Biochemist: The target is a TusE/DsrC/DsvC family sulfur relay protein: MPTTTIAGRDIEVNDEGFLTDPAQWDEALGTELATLIGVEMTERHWEVVRFLRRDHAARGETPTLRRVSSEGGFPTKELFDLFPKKPAKKMSYVAGLPKPKGCV

The starting nanobody, numbered sequentially along its chain, is: QGQLVESGGGLVQPGGSLRLSCADAGDSIGYILEAWYRQAPGKERELVARIIPGDRLEYADFVKGRFTISRDNAKSTLYLQMNSLKPEDTAMYYCARISLDPGTFLLLEYWGQGTRVTVSA

Here is the predicted structure of the unmutated complex.
């Protein structure tokens, strides 16, 4: 089981680098994950991340980009502005959640 | 994988200066993060300074104003200029560089063996 050191912590990750234990995550780790992929976090970024964490806690699955837009109230264009290029992957990564189903 | 080699450590009096260097002995792919860490005996390793994506610089609160991190991309060399050194700066200093695997978010971490800095009268 691979681990990596992030913010001085040994964190379990899968073979794509996504966190595998949601309990290890907190906002300090989320900030560090964002730094690693070049995302400068704002309050709006945190609103997205908090939605992802809440939705995953309730449903057991990482929400898709479509669900974040439709149920979270974040326009798709805005999600691309906040997490450029691969928003579903990037926002899940920063939120410490598995990659959404169907996401490459 | 590059092998990082630190140099520039030594014994210095309080108030003195040292310049640490970290050279990459192999070819490097672009690093997303480059950093200096330190570890004093009996303490956990702690961040000193780093260069993060966007070429932004971050410093630990305890070194603000005294140390400067910089990079020479042509030489693939990372530097730490340390001024106004204090006895509490005594530690083993390590450089670290991180790259991101292009197809994933896997981190490839490269660490040096360290260079010792001793600040004493």
């Amino acid at each position: 089981m691979p681990t990596t050191t992030i913010a001085g912590r040994d964190i379990e990750v899968n073979d794509e680098g996504f966190l595998t234990d949601p309990a290890q995550w907190d906002e300090a780790l989320g900030t560090e994950l964002a730094t690693l992929i070049g995302v400068e976090m704002t309050e709006r970024h945190w609103e997205v991340v908090r939605f992802l964490r809440r939705d995953h806690a309730a449903r057991g699955e990482t929400p898709t980009l479509r669900r974040v837009s439709s149920e979270g109230g974040f326009p798709t264009k805005e999600l691309f502005d906040l997490f450029p290029k691969k928003p579903a992957k990037k926002m899940s990564y920063v939120a410490g959640l598995p990659k959404p189903k169907g996401c490459v | 994988q590059g092998q990082l080699v630190e140099s520039g450590g030594g014994l210095v009096q309080p108030g003195g200066s040292l310049r640490l260097s970290c050279a990459d002995a192999g070819d490097s792919i672009g690093y997303i993060l480059e950093a200096w860490y330190r570890q004093a005996p009996g303490k956990e390793r702690e961040l000193v300074a780093r260069i993060i994506p966007g070429d932004r610089l971050e410093y630990a609160d305890f070194v603000k104003g005294r140390f400067t991190i910089s990079r020479d991309n042509a030489k693939s060399t990372l530097y730490l200029q340390m001024n106004s050194l204090k006895p509490e700066d005594t530690a083993m200093y390590y450089c670290a560089r991180i790259s991101l695997d292009p197809g994933t978010f896997l981190l490839l971490e490269y660490w040096g063996q360290g260079t010792r800095v001793t600040v004493s009268a």

Structural biologist: None of these binders has been made or assayed; all structures and binding effects are predictions.

Biochemist: What do R50Y and F105Y do to the starting nanobody?

Structural biologist: Predicted affinity falls sharply. In the parent, R50 in CDR2 forms a salt bridge with target E32, while F105 in CDR3 nestles among target G17, F18, I37, K89, K90 and Y93. The variant has no reliable pose. Either the lost charge or a hydroxyl added to a snug site could be responsible.

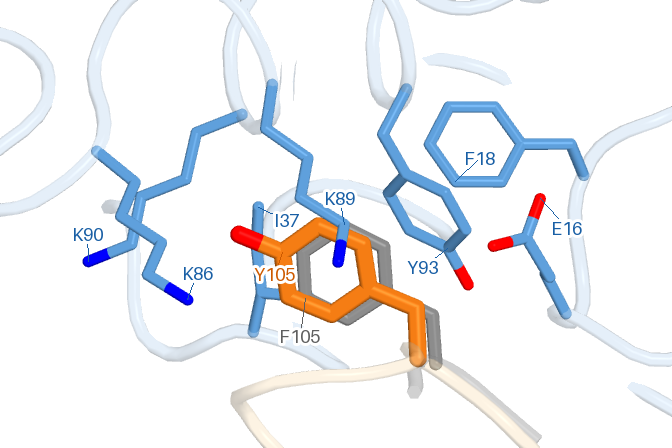
F105Y near target E16, F18, I37, K89, K90 and Y93, with the old side chain gray, the new one orange and target residues blue. Dashes in these pictures mark polar contacts in a single prediction; the text follows the consensus of the predictions, so the two can differ.

Biochemist: What about I52F with R56L?

Structural biologist: There is a large fall in predicted affinity. In the parent's CDR2, I52 rests against target T35 and R56 pairs with target E40. This design cannot be placed with confidence, and the effects of added bulk and lost charge cannot be separated.

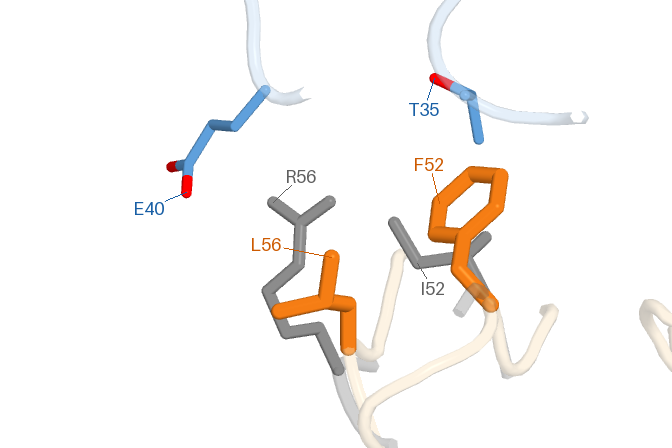
I52F and R56L overlaid on the parent's pose, beside target T35 and E40.

Biochemist: And E109H, in CDR3?

Structural biologist: Predicted affinity falls steeply. The parent's glutamate hydrogen-bonds to target T4, on a strand. With histidine the binding arrangement is uncertain, so the contacts don't explain the fall.

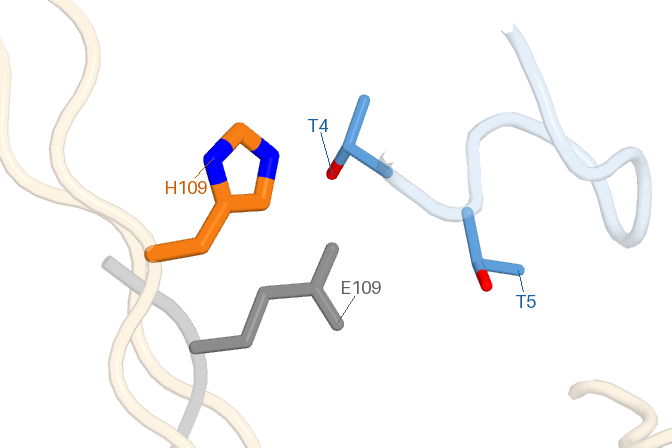
E109H beside target T4 and T5.

Biochemist: How does L100M fare?

Structural biologist: Predicted affinity rises, and this design becomes the parent. Leucine at this CDR3 position only grazes target I37, whereas methionine lies against both L36 and I37. Its longer, flexible side chain probably reaches this hydrophobic patch of helix more easily.

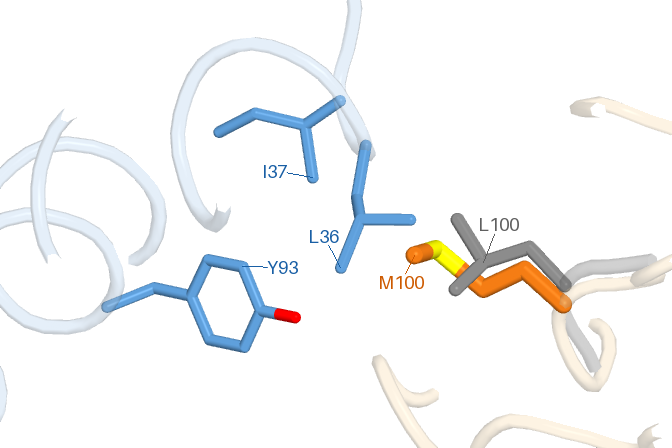
L100M with target L36, I37 and Y93.

Biochemist: What happens with F105I?

Structural biologist: Predicted affinity falls a long way. The parent's phenylalanine contacts target F18, I37, K89, K90 and Y93, and its backbone hydrogen-bonds to that of target E16. Isoleucine yields no dependable complex. It is hydrophobic too, so the site seems to need the ring's size and flat shape.

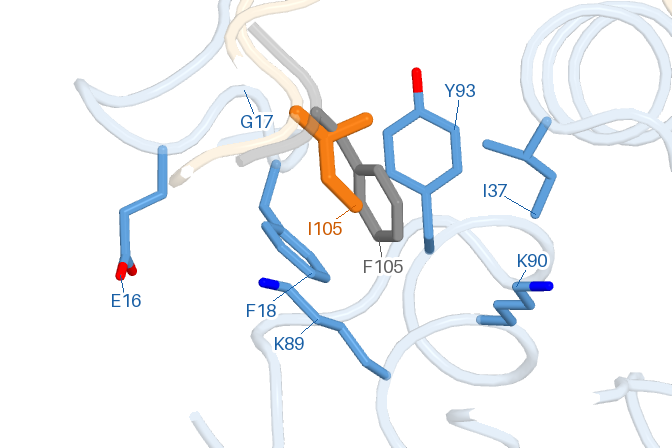
F105I among target F18, I37, K89, K90 and Y93.

Biochemist: And I98R?

Structural biologist: It brings a steep fall in predicted affinity. I98, in CDR3, has no consistent contact with the target, and the variant's placement is unresolved. A long, charged side chain might disturb the loop, but the contacts offer no explanation.

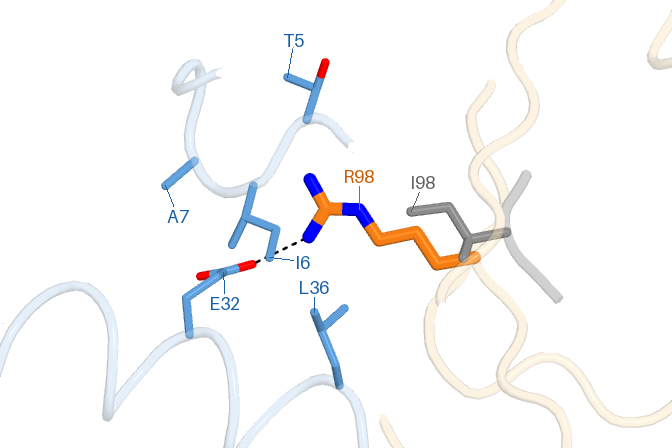
I98R with target T5, I6, A7, E32 and L36.

Biochemist: What does R50T do?

Structural biologist: Predicted affinity falls heavily. Threonine is short and neutral, so it cannot reproduce arginine's salt bridge to target E32, and no convincing pose emerges. Since this change comes alone, it suggests that the charge pair matters.

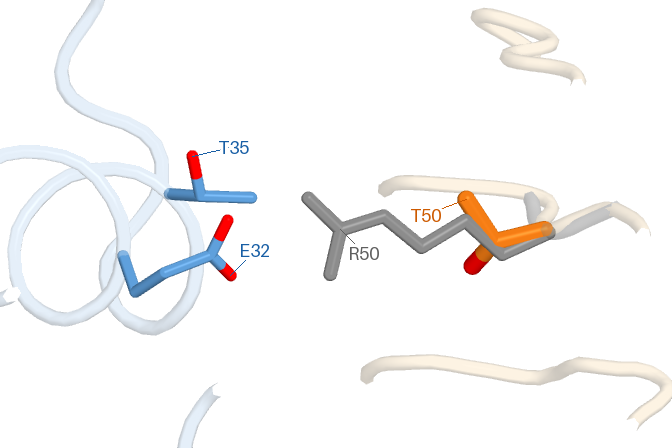
R50T overlaid on the parent's pose, near target E32 and T35.

Biochemist: How about M100D?

Structural biologist: The fall in predicted affinity is large. Methionine covers target L36 and I37, while the aspartate design has no trustworthy pose. Burying a charge against those nonpolar side chains would probably be costly, with nothing to replace the water it sheds.

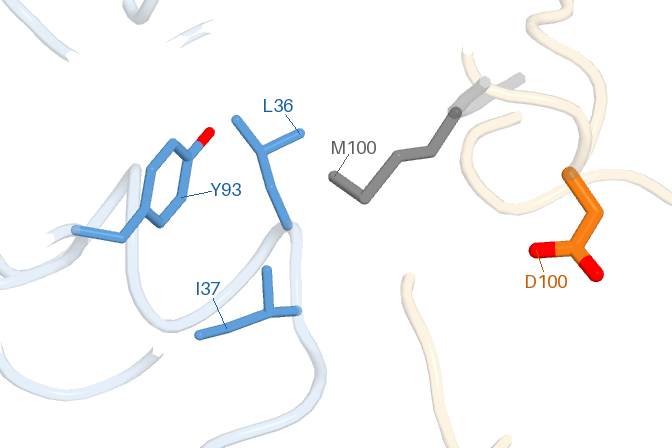
M100D overlaid on the parent's pose, near target L36, I37 and Y93.

Biochemist: What comes of combining L33H and T104N?

Structural biologist: Together they make predicted affinity fall sharply. In the parent, L33 in CDR1 brushes target L36, and T104 in CDR3 leans on target E16. The new contacts are uncertain, and neither change can be singled out.

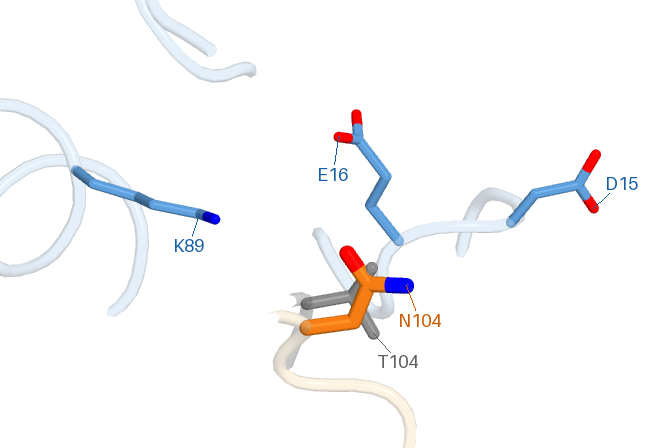
T104N near target D15, E16 and K89.

Biochemist: And L33F alone?

Structural biologist: Predicted affinity falls far below the parent's. Phenylalanine actually makes fuller contact with target L36 than leucine does, so the contacts don't account for this. Perhaps leucine fits the nanobody's own structure better, helping to position its loops.

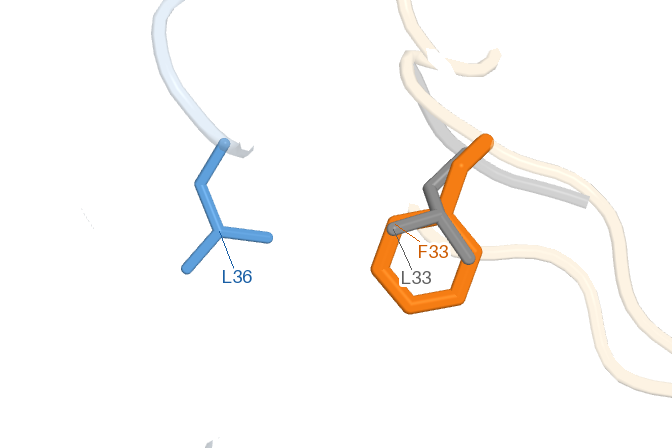
L33F beside target L36.

Biochemist: What about its CDR1 neighbor, with I32T?

Structural biologist: Predicted affinity holds about level, and the parent stays. Threonine, also branched at its beta carbon, sits against target L36 as isoleucine does. The salt bridge from binder R56 to target E40 disappears, hinting that it is dispensable.

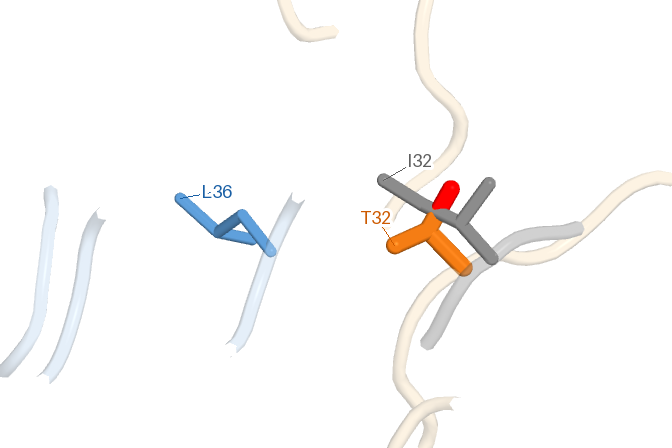
I32T beside target L36.

Biochemist: What does E109H do in the current parent?

Structural biologist: Here predicted affinity rises, and the change is carried forward. Histidine keeps glutamate's hydrogen bond to target T4, adds one to the backbone of target T5, and rests against that residue, which plausibly explains the gain, although binder L107 loses contact with target L36. Only L100M distinguishes this from the earlier E109H design, so the effect appears to depend on background, but the contacts don't show why.

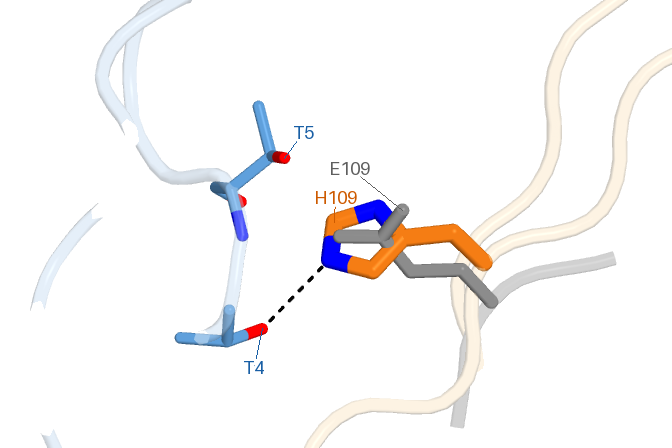
E109H with target T4 and T5.

Biochemist: How do T104H and L106R fare together in CDR3?

Structural biologist: Predicted affinity falls greatly. Histidine retains threonine's contact with target E16. Arginine trades leucine's packing against target D15, E16 and G17 for a backbone hydrogen bond with E16. Binder G103 gains a backbone hydrogen bond to target K89, while binder F105 picks up target K90 and loses G17. Poorer coverage of the target's loop may outweigh the new bonds, but neither change is isolated.

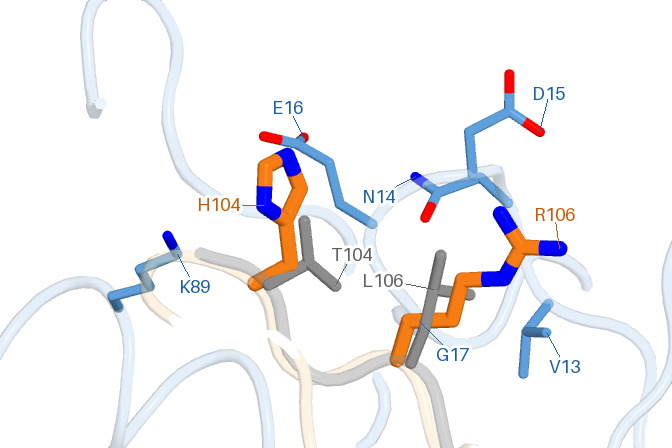
T104H and L106R near target D15, E16, G17 and K89.

Biochemist: And L33N?

Structural biologist: Again predicted affinity falls steeply. Leucine only skims target E32 and L36, yet with asparagine the complex is poorly defined. Every design replacing this leucine fares badly, which fits a structural role without proving it.

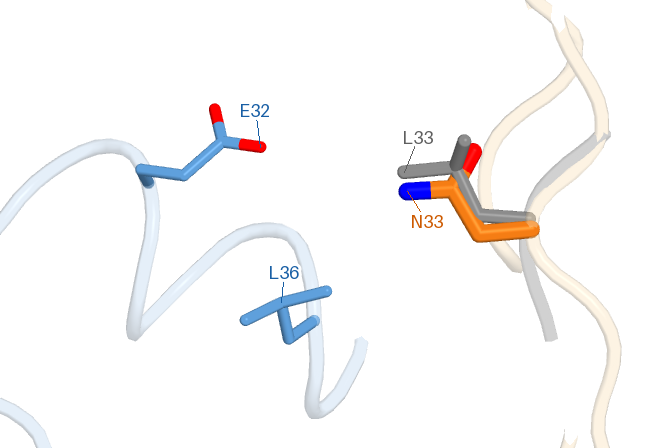
L33N overlaid on the parent's pose, near target E32 and L36.

Biochemist: What is the effect of M100A?

Structural biologist: Predicted affinity falls. Methionine reaches target L36 and I37, whereas alanine makes no lasting contact. Being nonpolar is apparently not enough without the length.

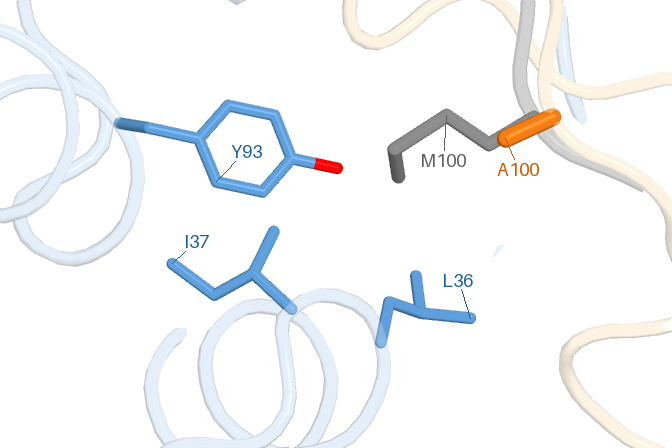
M100A with target L36, I37 and Y93.

Biochemist: What about G30D in CDR1 with D101A in CDR3?

Structural biologist: With this pair predicted affinity rises, and both changes are kept. Neither position touches the target consistently, before or after. Elsewhere, binder L106 gains a backbone hydrogen bond with target E16 while losing its packing on D15 and E16, and binder L107 regains contact with target L36. The loops may settle differently, but neither change can take the credit alone.

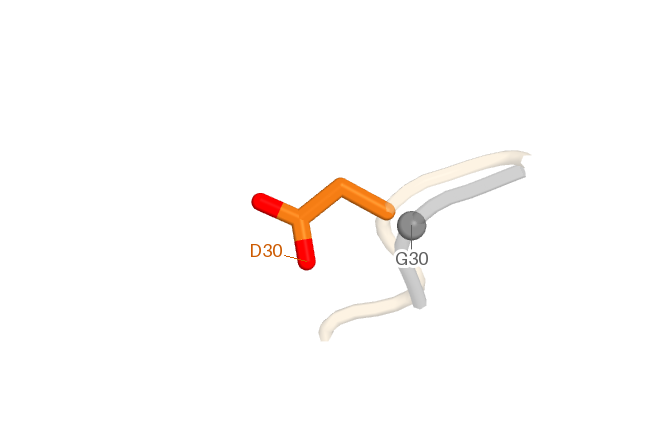
G30D, with no target residue close enough to be drawn.

Biochemist: What happens with I32W?

Structural biologist: Predicted affinity falls sharply, so the parent stays. Isoleucine rests against target L36, while the much larger tryptophan only grazes it. Since threonine is tolerated here, the position seems to suit a compact side chain, and the bulky rings may not fit.

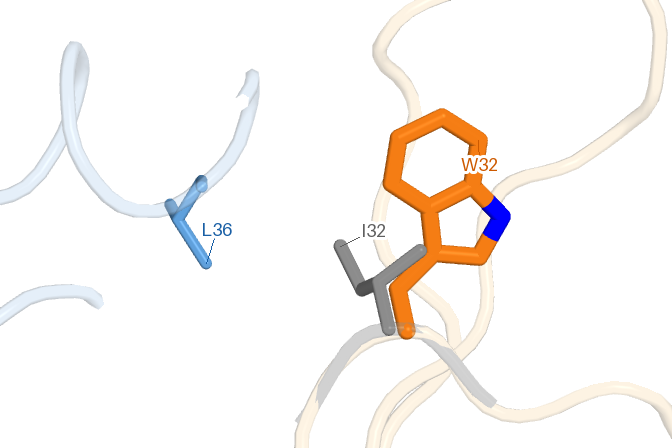
I32W beside target L36.

Biochemist: Which design ranks highest overall?

Structural biologist: The one carrying G30D, L100M, D101A and E109H. Its predicted affinity is far above the starting design's, and its interface is modelled confidently. Its sequence is: QGQLVESGGGLVQPGGSLRLSCADAGDSIDYILEAWYRQAPGKERELVARIIPGDRLEYADFVKGRFTISRDNAKSTLYLQMNSLKPEDTAMYYCARISMAPGTFLLLHYWGQGTRVTVSA

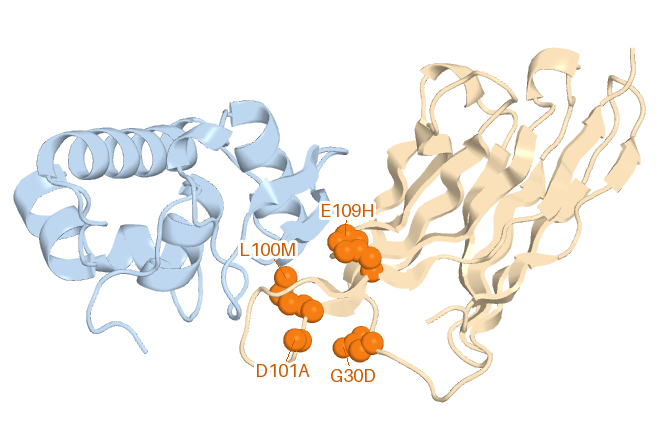
The final complex, with the target pale blue, the binder pale orange and side chains that differ from the start as orange spheres.

Biochemist: So what does this target want from a binder?

Structural biologist: In CDR3, the predictions favor phenylalanine at 105 against target F18, I37, K89 and Y93. Binder F105 and L106 cover target G17 and make backbone hydrogen bonds with E16, and binder L107 spans target I6 and L36. In CDR2, the predictions favor arginine at 50 opposite target E32, with binder I52 and P53 against target T35. The bridge from binder R56 to target E40 looks less important. In CDR1, a compact isoleucine or threonine at 32 suits target L36.

Position 100 does best with long, nonpolar methionine, although its packing on target L36 and I37 is not among the final model's main contacts. Histidine at 109, against target T4 and T5, is favored only in designs with that methionine. Binder D30 and A101 are favored as a pair.

The predictions argue against tryptophan at 32, aspartate or alanine at 100, arginine at 98, and replacing binder L33, R50 or F105.